User: A tryptophan sits among arginines and a lysine on one face of a Legionella prophage regulatory protein-like protein, possibly a single domain of it. That is the target, and the binder is a nanobody.

Target sequence: MTDLQEPQIYYMKDVKQLTRRSPLTLRRWWEKGKFPKPTKLHSSVLAWNAATIHRWLDENVPETNHDE

Starting nanobody: QVQLQESGGGTVQPGGSLKLSCSAAPEDFEDLFGMGWFRQAPGQEREFVAGISLVRGRTYYADSVKGRFTISRDNAMNAVYLQMNSVKAEDTAVYYCAAQDRGRYPTSESDYDYWGQGTQVTVSS

Backbone model:
């Protein structure tokens, strides 16, 4: 269950901030299977399930070295 | 394949400071998930020193360097730096920059896909 203080939907603005990557890089990544694919909403707005993005971050930015 | 260019090695007195850098071509740097530094002293196995996620900027350190070394990134220069402060004799080694083309553990040598040629750091009086 998504934390009530966290959005359930992320947009390009959110994923750019979380990954520090350009939209072109993120598109290249999801086309290669290196990043979750978005859903295209009304008027071509790209969206992701926030939980999916957080799972991807956990898998690709690990908590190793016990600092977190 | 990604080519990593290391620089900044040399001789430094105990307690001194040195800054290592590692860069890649802009198109390669944008695609990397992480970069790190390993080191190998004579007669020793290569060991992890510090790493940084290029996705979130999270940093990772071996216990032996925590509080003395700082890893950072410079997106404008497509580079990662290792600031070495309060250096000790045991820091003498060849330092290798390494990079990951997808997210994996920062401390495992086998999880790095690309390696630089190494730069010598010597701590001596």

How does the nanobody meet this site?

Reply: All structures here are modelled, and every stated effect on binding comes from a calculated interface score rather than an experiment. Numbering runs sequentially along each chain, with no antibody scheme.

The tryptophan is the target's W29, on a helix with T25 and R28. The nanobody's CDR1 loop lies along this helix, CDR2 reaches the target's T19, W56 and the loop beginning at V61, and CDR3 meets the target's K34, P62 and T64. Each candidate carries an edit to the nanobody and is compared with the incumbent, the best design so far.

User: What does F29I do in CDR1?

Reply: It is predicted to bind worse. The nanobody's F29 only grazes the target's R21, and with isoleucine the complex cannot be modelled reliably. So faint a contact explains little, though the ring may support the loop's shape.

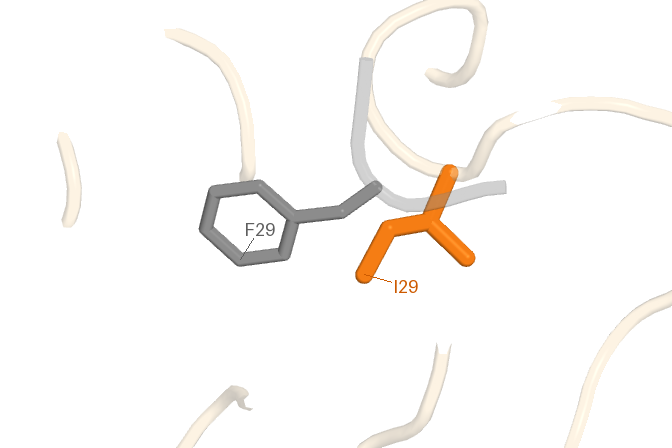
F29I, with no target residue near enough to draw; close-ups show the old side chain in gray, the new in orange and target residues in blue. Each close-up shows one of several predicted models, with close polar atoms joined by dashes; the text counts only contacts that most of the models share.

User: And G103A, in CDR3?

Reply: This candidate underperforms in silico. G103 lies at the fringe of the target's E59 and N60, and the alanine version has no dependable placement. Glycine allows backbone angles that alanine resists, which may matter here.

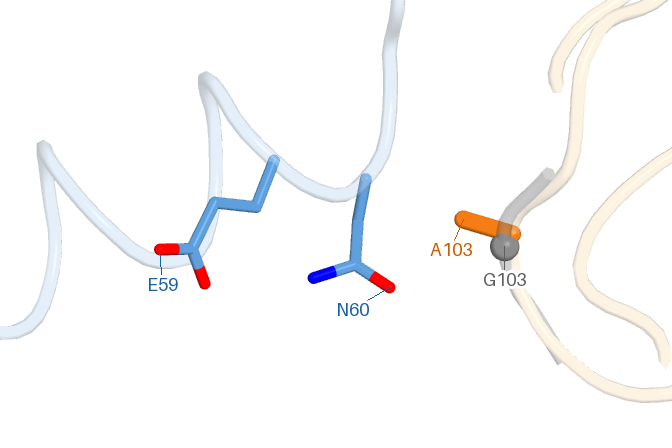
G103A beside the target's E59 and N60.

User: How does V55D fare in CDR2?

Reply: It is expected to be a far weaker binder. V55 nestles against the target's T19, W56 and V61, a largely nonpolar patch, while the aspartate version finds no convincing fit. The likely cause is the cost of stripping water from a carboxylate and placing it among hydrophobic groups.

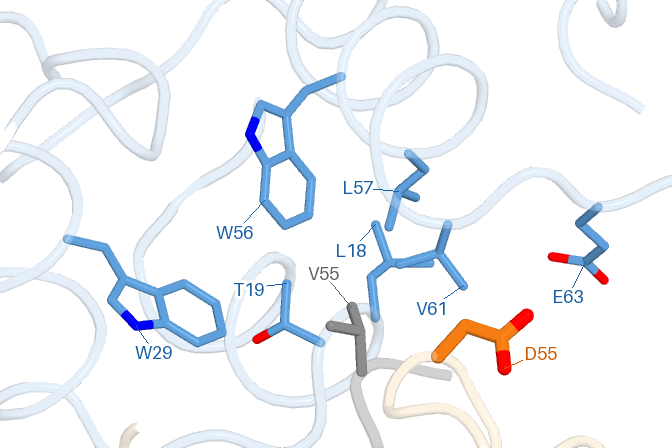
V55D among target residues including T19, W29, W56 and V61.

User: What about R58T, in the same loop?

Reply: The edit is predicted to diminish binding. R58 lies against the target's V61, E63 and E68, forming salt bridges with the glutamates. Threonine leaves the binding geometry uncertain, plausibly because it has neither the reach nor the charge for this acidic stretch.

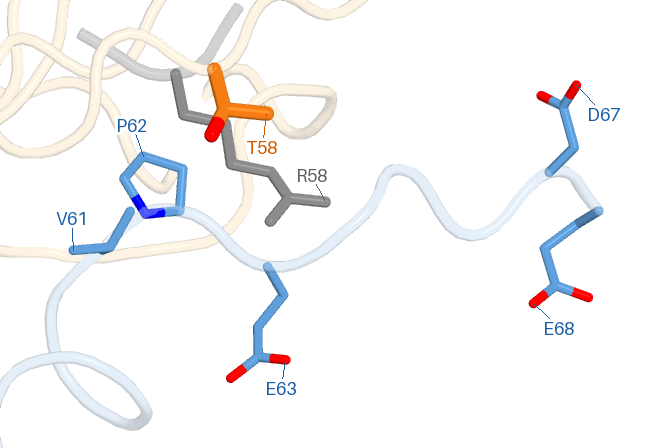
R58T near the target's V61, E63 and E68.

User: What happens with D31I in CDR1?

Reply: It is inferior by the score. D31 forms a salt bridge with the target's R28 and a hydrogen bond to W29. An isoleucine side chain can make neither, which may be why no trustworthy complex emerges.

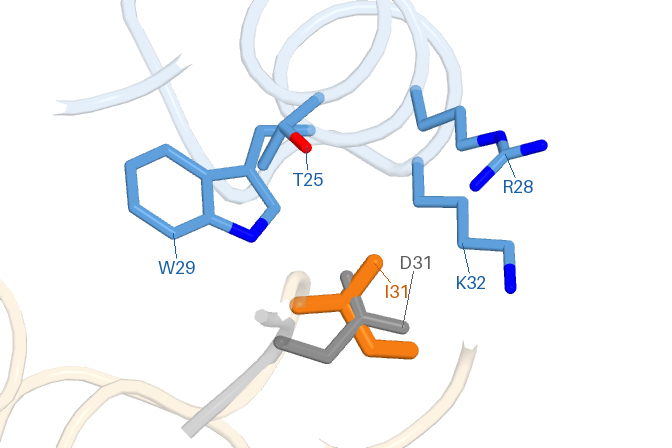
D31I with the target's T25, R28, W29 and K32.

User: How does S53T in CDR2 compare?

Reply: It underperforms the incumbent in silico. S53 just brushes the target's V61, and the threonine version cannot be positioned with confidence. The contacts offer no clear cause, although the added methyl group could crowd the loop.

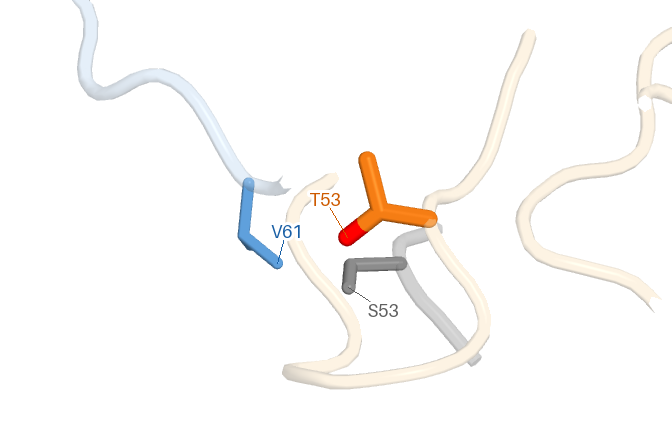
S53T next to the target's V61.

User: And S53W?

Reply: This too is predicted to bind worse. Serine's light touch on the target's V61 gives way to an unresolved arrangement. Together with threonine, tryptophan suggests that there is little spare room here.

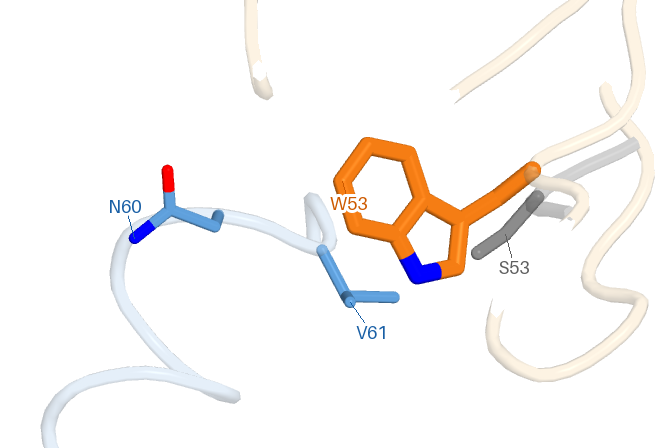
S53W with the target's N60 and V61.

User: What comes of E30I in CDR1?

Reply: The expected result is a weaker binder. E30 hydrogen-bonds to the target's R21 through its backbone, and both bonds to and rests on T25. No reliable model results with isoleucine, whose branched, nonpolar side chain may suit these polar surroundings poorly.

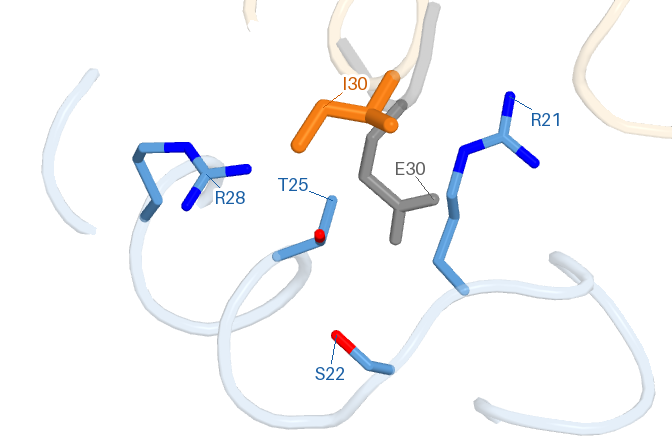
E30I near the target's R21, S22, T25 and R28.

User: What about P106L in CDR3?

Reply: By the score, it is inferior. P106 rests on the target's T64, and with leucine the nanobody's placement is doubtful. Leucine is also nonpolar, so the loss may reflect proline's compact shape or its stiffening of the backbone. The starting design is still the incumbent.

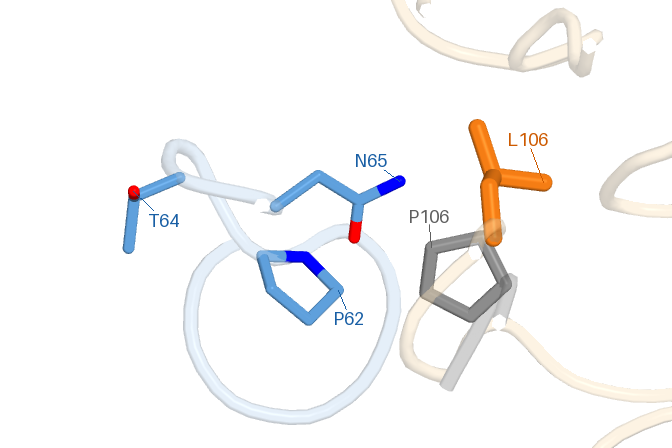
P106L beside the target's P62, T64 and N65.

User: What does L54F do in CDR2?

Reply: It is predicted to boost binding and becomes the incumbent. Leucine and phenylalanine make the same backbone hydrogen bond to the target's R21, so the differences lie elsewhere. The nanobody's V55 now packs against the target's W29, D31 adds a backbone hydrogen bond to W29, and R56 pairs backbone to backbone with the target's T19.

In exchange, the nanobody loses E30's packing on T25, L32's backbone bond to R21 and F33's contact with N60. The ring may act indirectly, settling the loops around the target's W29.

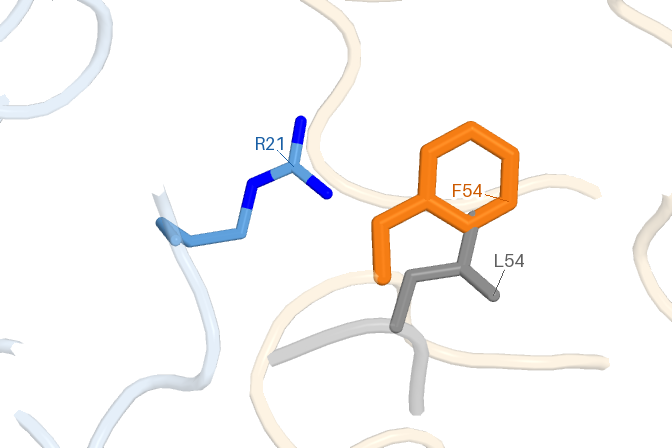
L54F next to the target's R21.

User: With F54 in place, how does F33W fare in CDR1?

Reply: It is expected to be a weaker binder. F33 sits against the target's W29, K34 and W56. Tryptophan keeps those partners and reaches N60 too, but the nanobody's D31 loses its backbone bond to W29. The larger ring may nudge CDR1 out of position, so touching more of the target need not help.

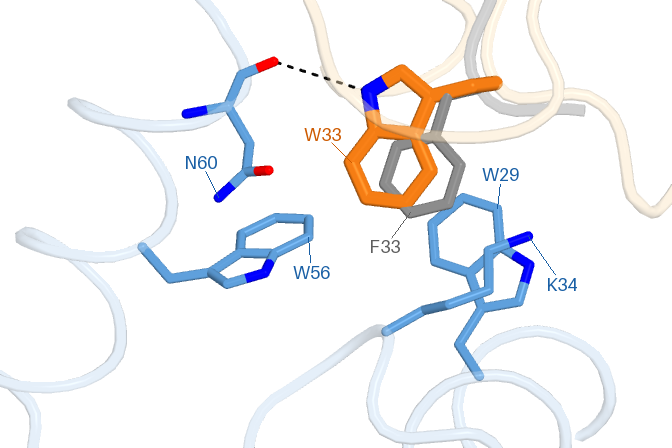
F33W among the target's W29, K34, W56 and N60.

User: What about R58K in CDR2?

Reply: It is about level by the score, so the incumbent stays. Lysine keeps arginine's packing on the target's V61 and E63 but lacks the salt bridge to E63, while the nanobody's Y60 gains contact with the target's P62. That bridge appears dispensable. Given the threonine result, a long, positively charged side chain may be enough.

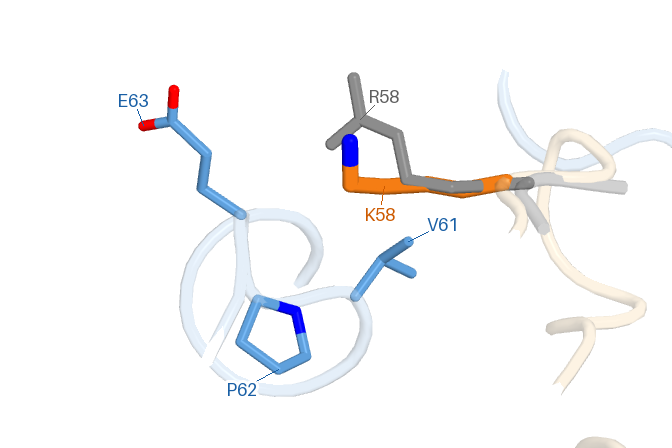
R58K with the target's V61, P62 and E63.

User: And S53A, in the same loop?

Reply: Predicted binding is essentially unchanged, and the edit is not kept. Alanine skims the target's V61 as serine does, though the nanobody's Y60 slips off the target's T64. Across the variants at this position, small size seems to matter more than the hydroxyl.

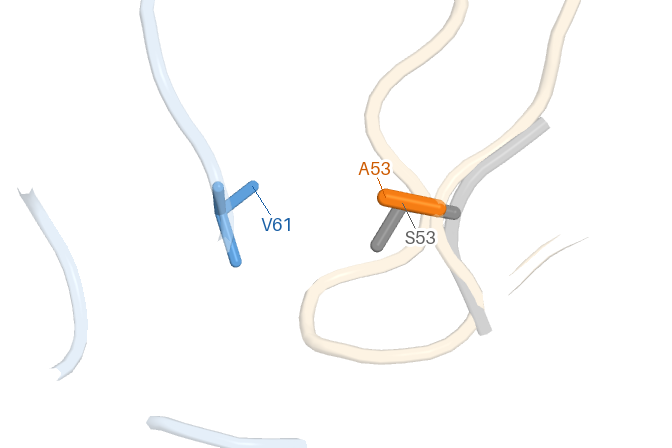
S53A beside the target's V61.

User: How does Y60Q in CDR2 compare?

Reply: It underperforms in silico. Y60 hydrogen-bonds to the backbone of the target's P62 and leans on T64, whereas glutamine bonds to and packs against N65 instead. Contact with the target's V61 also passes from the nanobody's R58 to R56. Tyrosine's rigid ring may hold this target loop better than a flexible amide does.

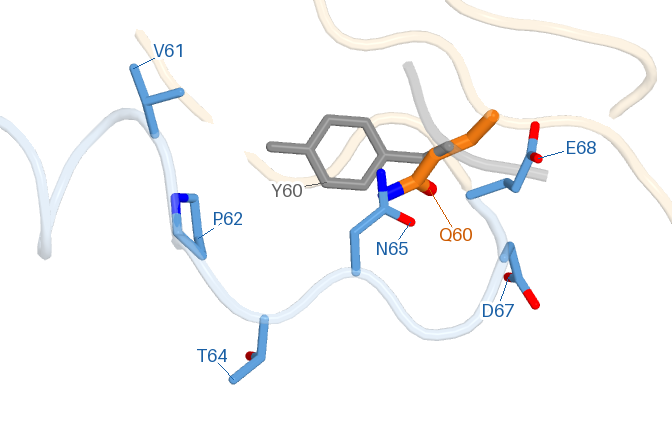
Y60Q along the target's loop, including P62, T64 and N65.

User: What happens with E30R in CDR1?

Reply: This candidate outperforms the incumbent in silico and replaces it. In the F54 design, E30 has a salt bridge with the target's R21 and a hydrogen bond to T25. Arginine gives up the bridge, keeps the backbone bond to R21, bonds to T25 through its backbone and packs against the target's R28 despite their like charges.

The nanobody's D31 gains a hydrogen bond to T25 and packing on R28, while losing one of its bonds to W29 and a salt bridge with the target's K32. The nanobody's R58 also bonds to the backbone of P62. Flat guanidinium groups can stack, and D31 may offset their repulsion, which could explain why a positive residue suits this positive patch.

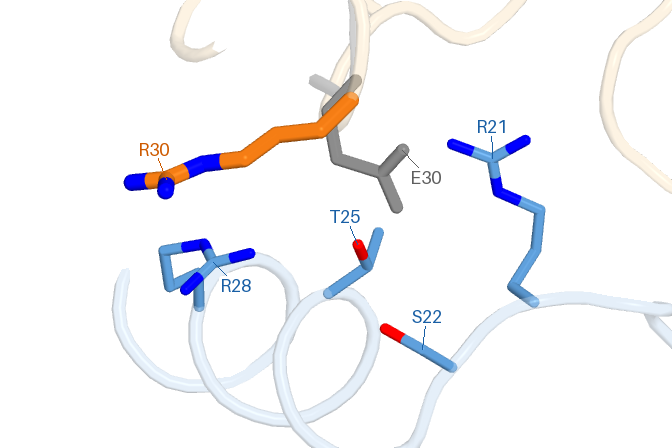
E30R near the target's R21, S22, T25 and R28.

User: From there, what does R30G do?

Reply: It is predicted to diminish binding. Glycine retains the backbone bond to the target's R21 but loses the bond to T25 and the packing on R28. Hydrogen bonds from the nanobody's D31 to T25 and from G103's backbone to the target's N60 also disappear. Relieving the repulsion apparently does not make up for these losses.

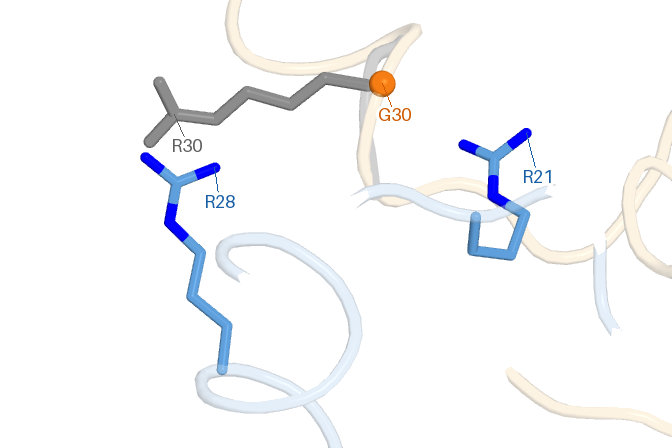
R30G with the target's R21 and R28.

User: And R104G, in CDR3?

Reply: It is superior by the score and is carried forward. R104 makes only glancing contact with the target's N60 and P62, whereas glycine forms a backbone-to-backbone hydrogen bond with N60. Its flexibility probably lets the loop approach more closely.

CDR2 adjusts as well. R56 packs on the target's V61 and E63 and bonds to V61's backbone, but releases T19. F54 loses its bond to the target's R21, and V55 its contact with W56.

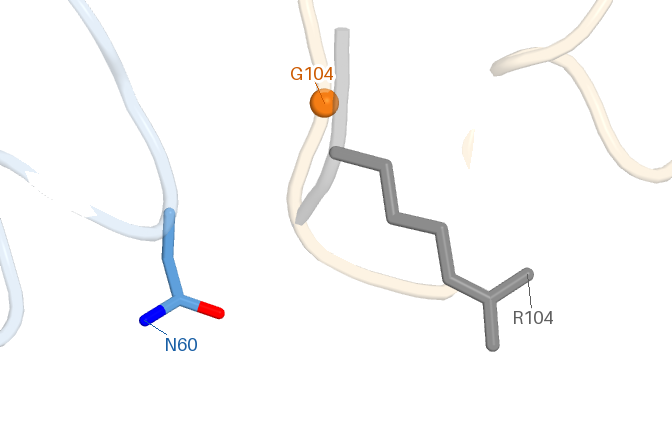
R104G next to the target's N60.

User: What about R30K in CDR1?

Reply: It is predicted to bind worse, so arginine stays. Lysine preserves the backbone bonds to the target's R21 and T25 and still brings a positive charge near R28, but no longer packs against it. This suggests that arginine's advantage comes from its shape rather than charge alone.

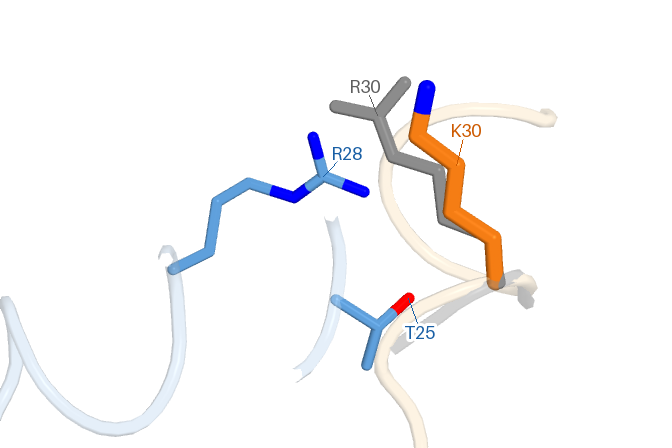
R30K beside the target's T25 and R28.

User: Which design is best overall?

Reply: The one carrying E30R/L54F/R104G. It is predicted to bind far better than the starting nanobody, and its interface is modelled with confidence.

Final nanobody: QVQLQESGGGTVQPGGSLKLSCSAAPEDFRDLFGMGWFRQAPGQEREFVAGISFVRGRTYYADSVKGRFTISRDNAMNAVYLQMNSVKAEDTAVYYCAAQDRGGYPTSESDYDYWGQGTQVTVSS

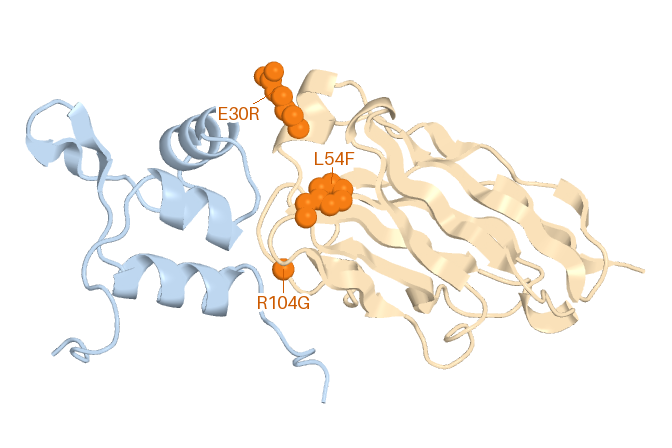
The whole final complex, with the target in pale blue, the nanobody in pale orange and the side chains that differ from the start as orange spheres.

User: What does this target want from a binder?

Reply: The predictions favor a nonpolar center around the target's W29. The nanobody's F33 covers W29, K34 and W56, while V55 meets T19, W29 and V61. Phenylalanine at 54 seems to help indirectly.

Around that center, they favor arginine at 30 against the target's R28 and aspartate at 31 bonding to T25, R28 and W29. The nanobody's R56 and D101, neither of them varied, form salt bridges with the target's E63 and K34 respectively. Glycine at 104 lets the backbone pair with the target's N60, while Y105 rests on P62 and T64.

Away from the main final contacts, earlier comparisons favor a small residue at 53, arginine or lysine at 58, and keeping F29, Y60, G103 and P106. The predictions argue against isoleucine at 30 or 31, glycine or lysine in place of R30, a larger ring at 33, extra bulk at 53 and, most strongly, a negative charge at 55.